Side-chain substitutions in a minibinder against NADH dehydrogenase assembly factor 3

The starting design was a helical minibinder of 67 residues, modelled against NADH dehydrogenase [ubiquinone] 1 alpha subcomplex assembly factor 3 from Pseudomonadota. All structures and outcomes described here came from computation, and none from experiment.

Target sequence (possibly one domain of the protein): MDVSPFTAEGVYLIKGYGPGFIQVNQDRHDCSLIVGPGVLQTWALEPDAPLDRAALEPIVEMAPEMVLIGTGSAIRHLDPQVRQWLREVGIRVELVDTPNACRTYNFLVQEGRSFLAALVVLP

Starting binder sequence: NLDDRYYSLRVKIYIFIAFYEQLSEENKEKAKKAGKKYIDKYKDNLDDEEAQDKFFEEFQEFADKYQ

Predicted structure:
């Protein structure tokens, strides 16, 4: 019997990242991801897609208290109207580059509060 | 809600820690000095989200310089 090193159902930890991948638990994903307590799914983005309402719609639908956006290899900012939209729906946002977001994610998991990390995979 | 305001601050602290842990020892010393400067500047406003955001913006500019 293969003993999984990962623990409770729905607990996702980021174990690594690099060009073209994000590792969650024992699995490498070659795509952008939305990840959080009880959440792991593909974030359907084109490689250079803007972080507009269409990109953030899945996050708003899940209605987290906060979203940590890993914007890729460098920090990107949201247009003021997108920030205003998130404020109107009650979602706080923090933006950092993806490597920093991956490292920060594991601290946030320990808080036990509602949040999502939306991670643009590195090229 | 005070817990909500402090949650935002804790998130920014985690972001700083994640950044700090990847620095060379030389740059860790610079980061500590800059961090103290920003804490001293904003310490009376730490429950104000606008002040937290401005503090974090200044930190992000510092972080970009010393990565």
């Amino acid at each position: 019997m293969d003993v999984s090193p990962f623990t409770a159902e729905g607990v996702y930890l980021i174990k690594g990242y690099g060009p073209g991948f994000i590792q969650v638990n024992q699995d490498r994903h070659d795509c952008s991801l939305i990840v959080g307590p009880g959440v792991l799914q593909t974030w359907a983005l084109e490689p250079d897609a803007p972080l507009d309402r269409a990109a953030l719609e899945p996050i708003v639908e899940m209605a987290p208290e906060m979203v940590l956006i890993g914007t890729g290899s460098a920090i990107r900012h949201l247009d003021p109207q997108v920030r205003q939209w998130l404020r109107e729906v009650g979602i706080r946002v923090e933006l950092v580059d993806t490597p920093n977001a991956c490292r920060t994610y594991n601290f946030l998991v320990q808080e036990g509060r509602s949040f999502l990390a939306a991670l643009v995979v590195l090229p | 809600n005070l817990d909500d305001r402090y949650y935002s601050l804790r998130v920014k602290i985690y972001i700083f820690i994640a950044f700090y842990e990847q620095l060379s020892e030389e740059n860790k010393e610079k980061a500590k000095k800059a961090g103290k400067k920003y804490i001293d500047k904003y310490k009376d406003n730490l429950d104000d989200e606008e002040a937290q955001d401005k503090f974090f913006e200044e930190f992000q500019e510092f972080a970009d310089k010393y990565q």

The binder's first helix lay across a target strand carrying R92, E94 and V96 and a target helix carrying R103, T104, F107 and L108. Binder V11, Y14, I15, I17 and A18 made the central packing contacts, while D3, D4, R10 and K12 formed salt bridges. The third helix met the same strand through binder E49 and Q60. Each variant was built from, and compared with, the best design so far, called the current lead.

1. In K12R/I17L/Q60L, the outgoing lysine had formed a salt bridge with target E94, the isoleucine had rested against F107, and the glutamine had hydrogen-bonded to the backbone of L95. The variant was predicted to stabilize the complex and became the current lead. Binder R12 and L17 kept their predecessors' contacts, whereas L60 only grazed target L95. The contacts offered no clear explanation for the gain, and no single substitution could be credited.

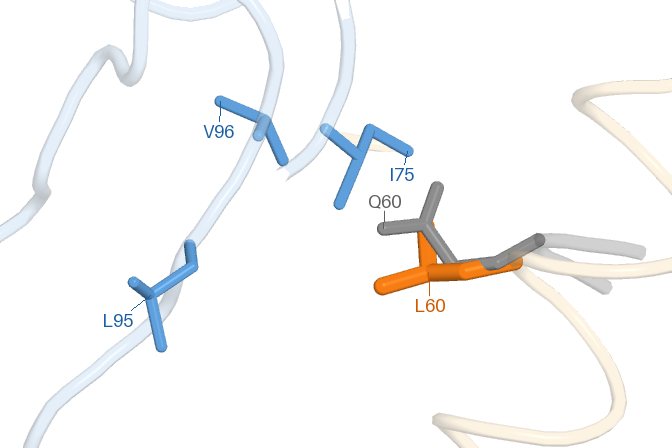
Q60L near target I75, L95 and V96, with the old side chain gray, the new one orange and target residues blue. Only one of the repeated predictions is pictured each time, with dashes for its possible hydrogen bonds; a bond that most other predictions lack is treated as absent in the text.

2. A18S/K43Y changed an alanine that touched target R103 and made a backbone hydrogen bond to it, along with a lysine outside the interface. Stabilization was predicted, and both substitutions were carried forward. Binder S18 kept those contacts and added hydrogen bonds to the side chain and backbone of target T104, while Y43 remained away from the target. A small hydroxyl plausibly suited this polar spot, although its effect was not isolated.

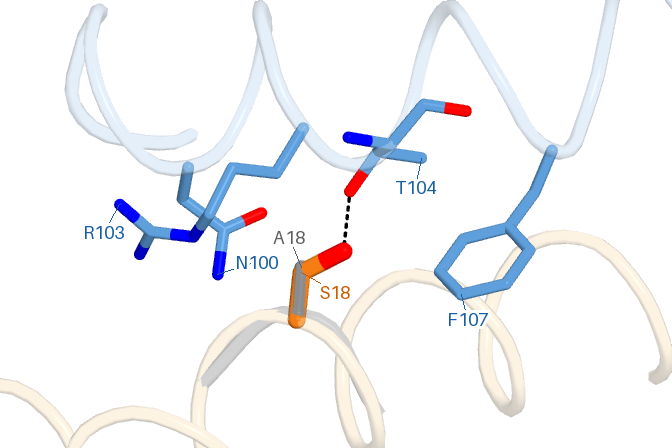
A18S beside target N100, R103, T104 and F107.

3. E21I/F56Y replaced two residues that only brushed the target, at F107 and E94 respectively. The pair was predicted to destabilize the complex greatly and was discarded. Binder I21 leaned on target R103, and Y56 lay just within reach of E94 and V96. Such small changes did not account for the loss, though the added hydroxyl may have been hard to accommodate between the binder and the strand.

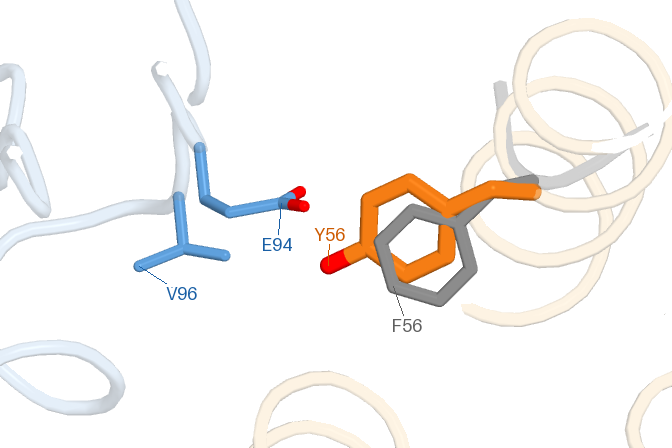
F56Y beside target E94 and V96.

4. Before Y7W/A63L, the tyrosine lay against target M66, E111 and R113, and the alanine had no lasting contact with the target. This variant was predicted to stabilize the complex and took over as the current lead. Binder W7 exchanged target M66 for L108, L63 stayed off the interface, and S18 gained hydrogen bonds to target N100 and R103. The broader ring may have covered this patch better, but leucine could equally have helped the binder's own packing.

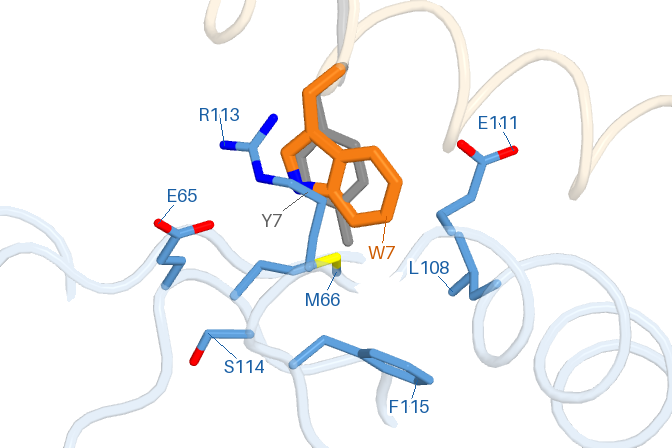
Y7W among target M66, L108, E111 and R113.

5. S8T/L23M/E29K/Q52T altered a serine hydrogen-bonded to target R92 and three residues with no persistent target contact. The predicted effect was stabilizing, so all four entered the current lead. Binder T8 lost the hydrogen bond and only skimmed target R92 and E94, and the other three still made no contact. The interface did not explain the improvement, which may have arisen within the binder.

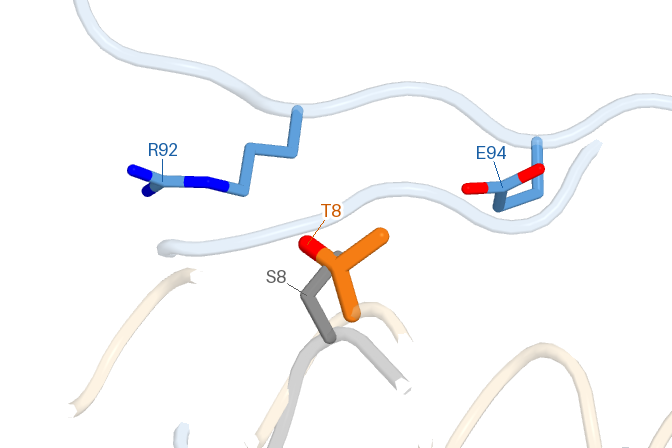
S8T near target R92 and E94.

6. D4N/E21Q converted two acids to amides. The aspartate had formed salt bridges with target R92 and R113, and the glutamate had lightly touched F107. Predicted stability was essentially unchanged, and the current lead was kept. Binder N4 still lay against target R92 and hydrogen-bonded to R113, while Q21 stayed peripheral. The salt bridges apparently contributed little, as is common where water competes for charged groups.

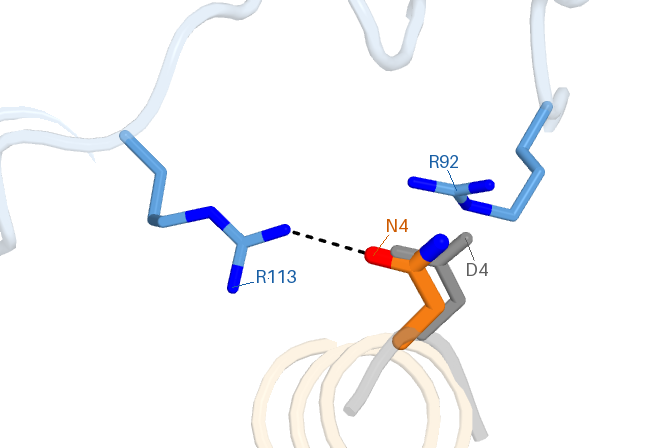
D4N with target R92 and R113.

7. D4K/W7Y/E21I/Q22K changed the same two acids, the tryptophan covering target L108, E111 and R113, and a glutamine resting on R103. The variant was predicted neither to stabilize nor to destabilize the complex and was not adopted. Binder K4 lost both salt bridges, although D3 picked up one with target R113. Binder Y7 met target E65, M66 and R113, and both I21 and K22 lay against R103, despite the lysine's like charge. Tolerance of I21 here suggested that F56Y had been the greater liability in variant 3.

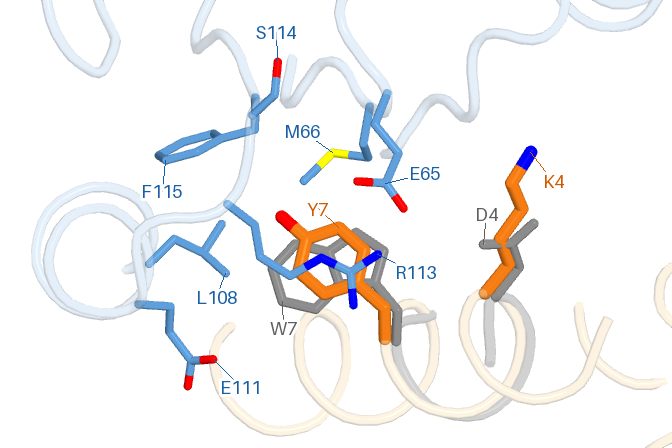
W7Y and D4K near target E65, M66, L108, E111 and R113.

8. In F19V/F56W, the first phenylalanine had rested on target N100 and made a backbone hydrogen bond to it, and the second had grazed E94. Predicted to destabilize the complex, the variant was set aside. Binder V19 scarcely reached target N100. Although W56 hydrogen-bonded to target E94, binder I15, L17 and L60 lost their packing against E94, F107 and V96, respectively. Shrinking one side chain while enlarging another probably disturbed the fit.

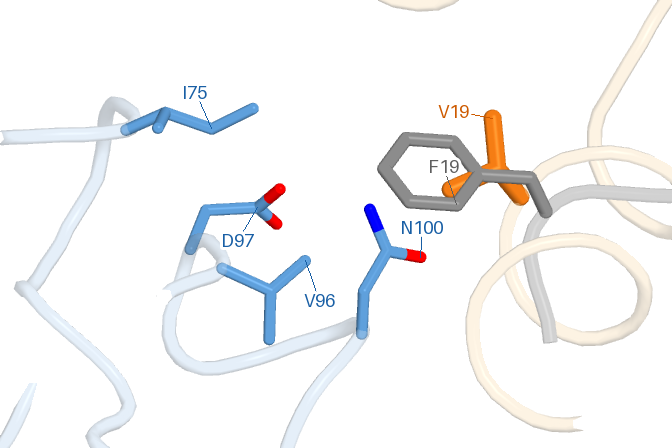
F19V near target I75, V96, D97 and N100.

9. L17K/F56M replaced the leucine on target F107 and the phenylalanine near E94. No appreciable change in stability was predicted, and the current lead stood. Binder K17 still lay against target F107, presumably through its methylene groups. Binder M56 made no lasting target contact, and L60 slipped off target V96. A flexible, nonpolar side chain seemed an adequate stand-in at position 56.

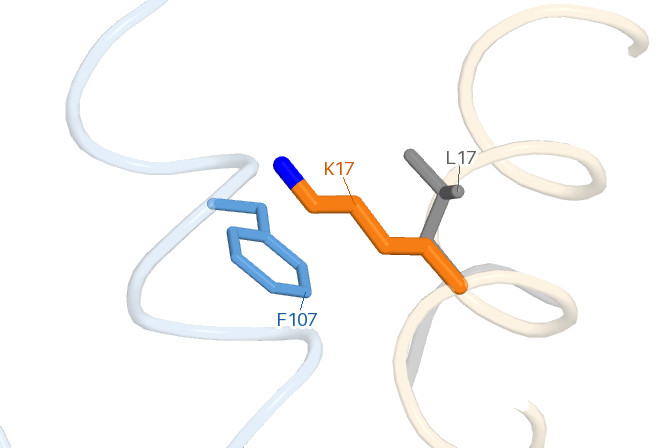
L17K beside target F107.

10. R12A/Y14F/S18T acted on the arginine paired with target E94, the tyrosine that covered F107 and L108 and hydrogen-bonded to E111, and the serine bonded to N100 and R103. A large destabilization was predicted, and the variant was rejected. Binder A12 lost contact altogether, and F14 kept its packing without the hydrogen bond. Binder T18 bonded to target N100 and T104 but no longer to R103. Losing polar links to both target glutamates was a plausible cause, though the threonine's extra methyl may also have mattered.

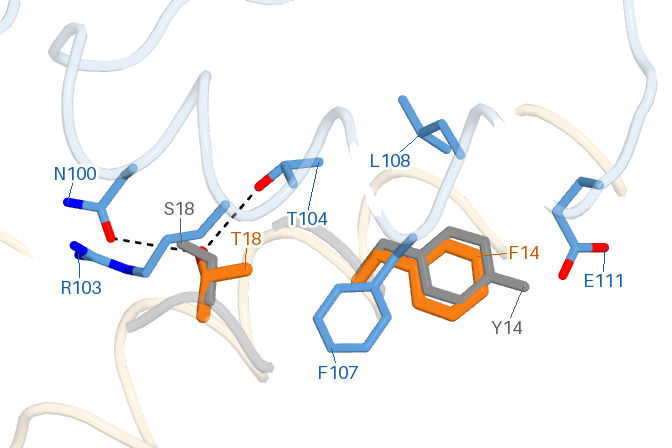
S18T and Y14F with target N100, R103, T104, F107, L108 and E111.

11. F19E/Q22N exchanged the residues lying against target N100 and R103. Together they were predicted to destabilize the complex, and neither was retained. Binder E19 hydrogen-bonded to target N100 but brought a negative charge close to D97. The shorter N22 hardly reached target R103, and binder S18 lost its bonds to N100. Charge repulsion and reduced packing probably outweighed the new hydrogen bond.

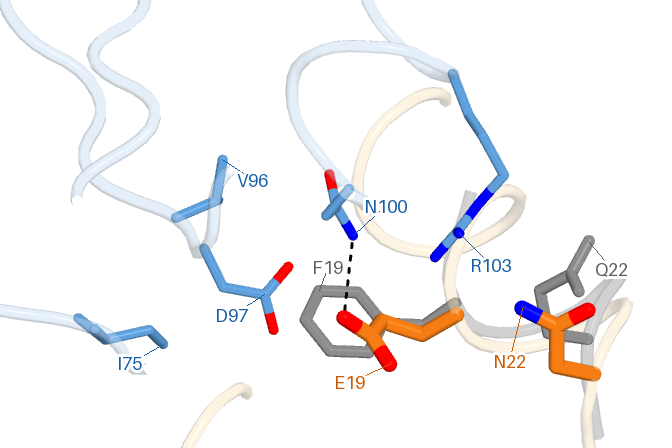
F19E near target V96, D97, N100 and R103.

12. W7Y/S18A restored two starting residues, removing the tryptophan on target L108, E111 and R113 and the serine bonded to N100 and R103. The prediction was neutral, leaving the current lead in place. Binder Y7 returned to target M66, E111 and R113, while A18 nestled against R103 and T104 and kept the backbone hydrogen bond. Neither the larger ring nor the hydroxyl appeared essential, which cautioned against crediting them alone for the gains in variants 2 and 4.

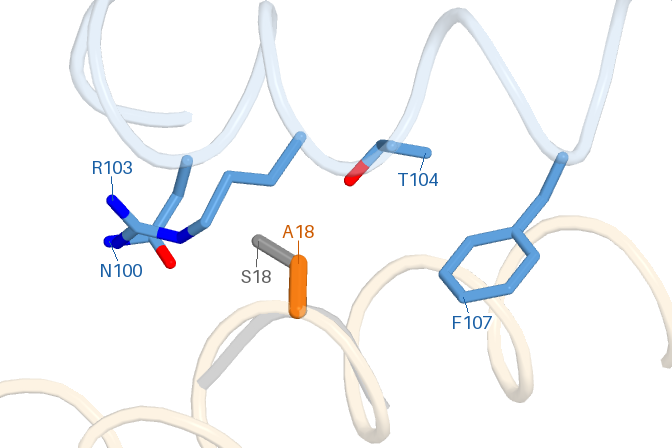
S18A beside target N100, R103, T104 and F107.

13. In I15T/F56R, the isoleucine had spanned target E94, V96 and T104, and the phenylalanine had lain at the edge of E94. The model predicted destabilization, so the variant was dropped. Binder T15 retained only target V96. Binder R56 formed a salt bridge with target E94 and a hydrogen bond to the L95 backbone, but L17 and L60 lost their packing. The new polar contacts apparently could not repay the loss of hydrophobic contact.

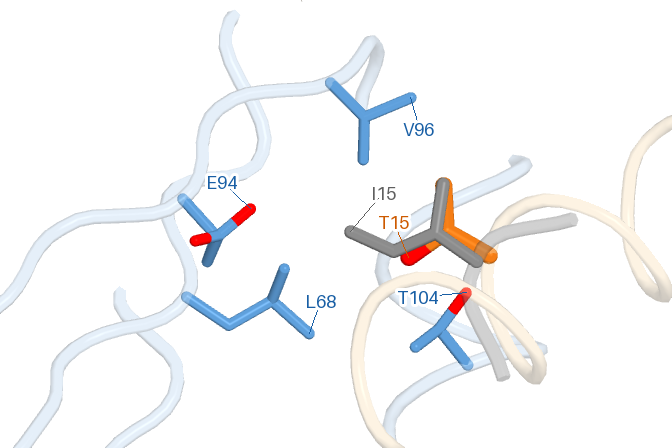
I15T among target L68, E94, V96 and T104.

14. D4Q/E49K replaced the aspartate bridging target R92 and R113 and a glutamate that brushed R87. The complex was predicted to be about as stable as before, and the current lead remained. Binder Q4 hydrogen-bonded to target R92, D3 paired with R113, and K49 sat near the like-charged R87. These charges seemed exposed enough to be exchanged at little cost.

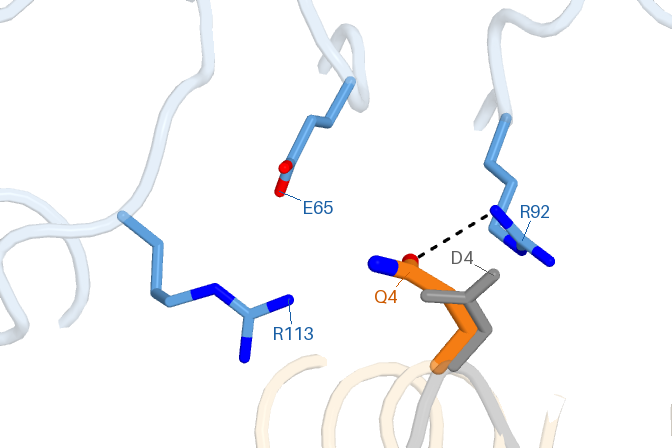
D4Q near target E65, R92 and R113.

15. D4K/E21I/D40E/K65E changed that same aspartate, the glutamate skimming target F107, and two binder residues outside the interface. With no meaningful shift predicted in either direction, the variant was not taken forward. Binder K4 only grazed target E65 and R113, I21 rested on R103, and the other two made no contact. Binder D3 again paired with target R113, perhaps compensating for the lost aspartate.

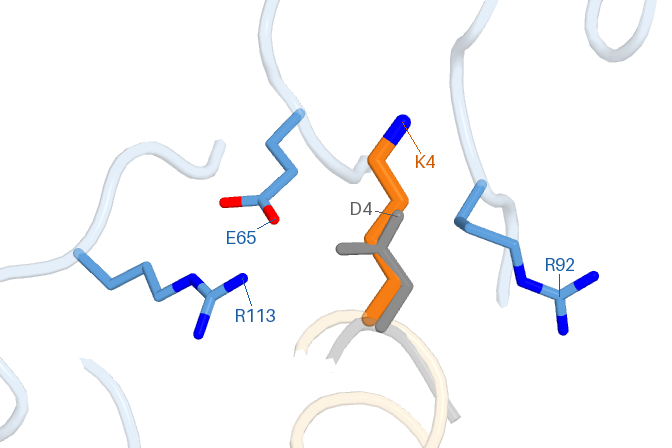
D4K near target E65, R92 and R113.

16. V11L/I15V/F19E/F56R altered the valine on target M66 and L108, the isoleucine across E94, V96 and T104, and the phenylalanines by N100 and E94. The combination was predicted to destabilize the complex severely and was discarded. Binder L11 additionally reached target E94, but V15 kept only V96 among its packing partners. Binder E19 and R56 formed salt bridges with target R103 and E94, yet E19 sat near D97, and the third helix lost packing against I75 and V96. As in variant 13, added ion pairs seemed a poor exchange for nonpolar packing.

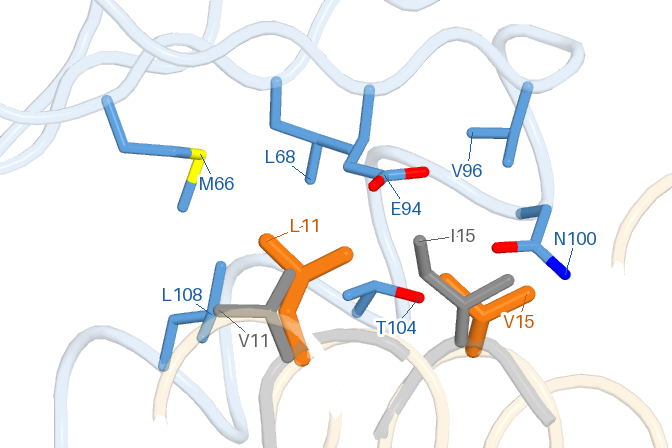
V11L and I15V with target M66, L68, E94, V96, T104 and L108.

17. Y14F/F19T replaced the tyrosine hydrogen-bonded to target E111 and the phenylalanine covering N100. The variant was predicted to destabilize the complex and did not displace the current lead. Binder F14 preserved the ring contacts but could not bond to target E111. Binder T19 hydrogen-bonded to target N100 without covering it, and S18 shifted its bonding from N100 to T104. Either the missing hydroxyl or the missing ring could have been responsible.

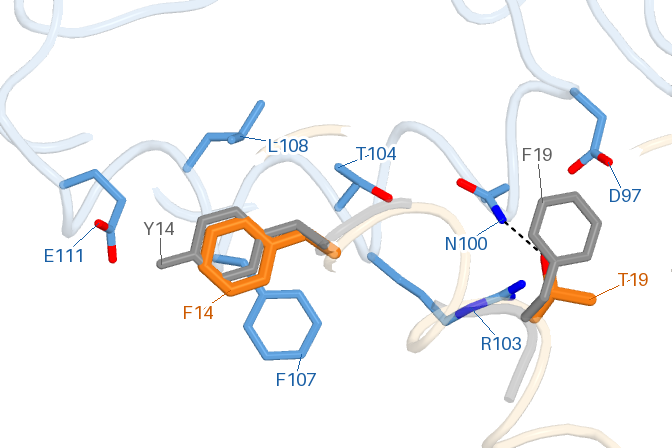
Y14F and F19T with target N100, R103, F107, L108 and E111.

18. W7Y/Y14H/F19S/F56R changed four aromatic residues: two that shared target L108 and E111, one on N100 and one near E94. Strong destabilization was predicted, and the variant was rejected. Binder Y7 met only target M66 and R113, H14 retained only F107, and S19 scarcely touched N100 or R103. Binder R56 lay against the like-charged target R83. Since W7Y had been tolerated before, the other three substitutions were the likelier causes.

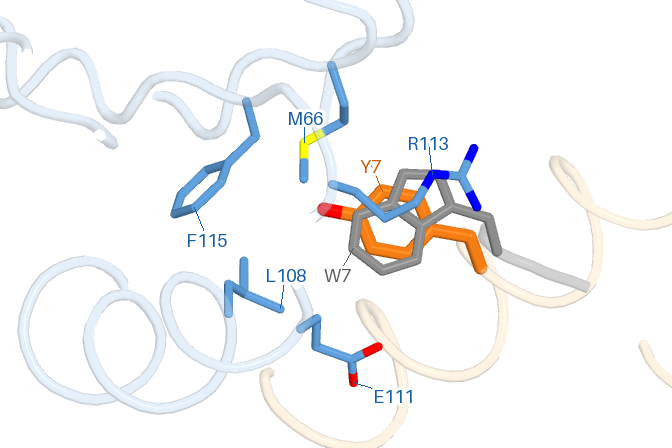
W7Y among target M66, L108, E111 and R113.

The best design overall was variant 5, carrying Y7W/S8T/K12R/I17L/A18S/L23M/E29K/K43Y/Q52T/Q60L/A63L. It was predicted to form a much more stable complex than the starting design, and its interface was modelled with confidence.

Final binder sequence: NLDDRYWTLRVRIYIFLSFYEQMSEENKKKAKKAGKKYIDKYYDNLDDEEATDKFFEEFLEFLDKYQ

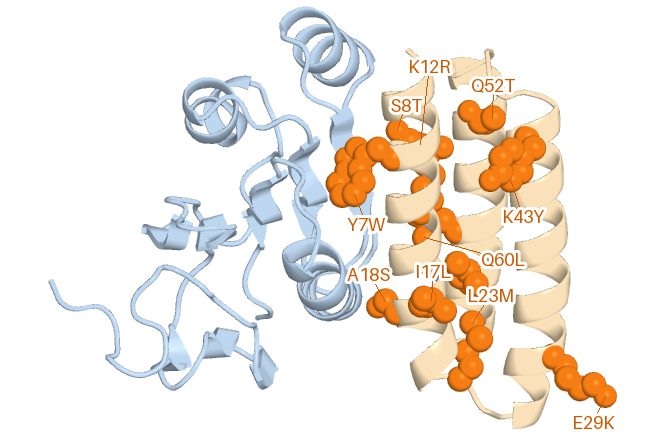
The final complex, with the target pale blue, the binder pale orange and side chains that differ from the start shown as orange spheres.

Because substitutions always came in groups, the preferences of individual positions remained inferences. The predictions favored a well-packed first helix, with binder V11 against target M66 and L108, I15 across E94, V96 and T104, and F19 over N100. They also favored tyrosine at binder position 14, whose ring covered target F107 and L108 while its hydroxyl reached E111. Around this core, they supported a positive residue at position 12 facing target E94, a small serine or alanine at 18, and tryptophan or tyrosine at 7. On the third helix they favored phenylalanine or methionine at 56, and the best design placed L60 against target I75 and V96.

Binder positions 4, 17, 21 and 49 tolerated changes of charge. The predictions argued against smaller side chains at 15 or 19, an acid near target D97, loss of the hydroxyl at 14, and tyrosine, tryptophan or arginine at 56. Above all, they favored preserving close packing over trading it for additional salt bridges.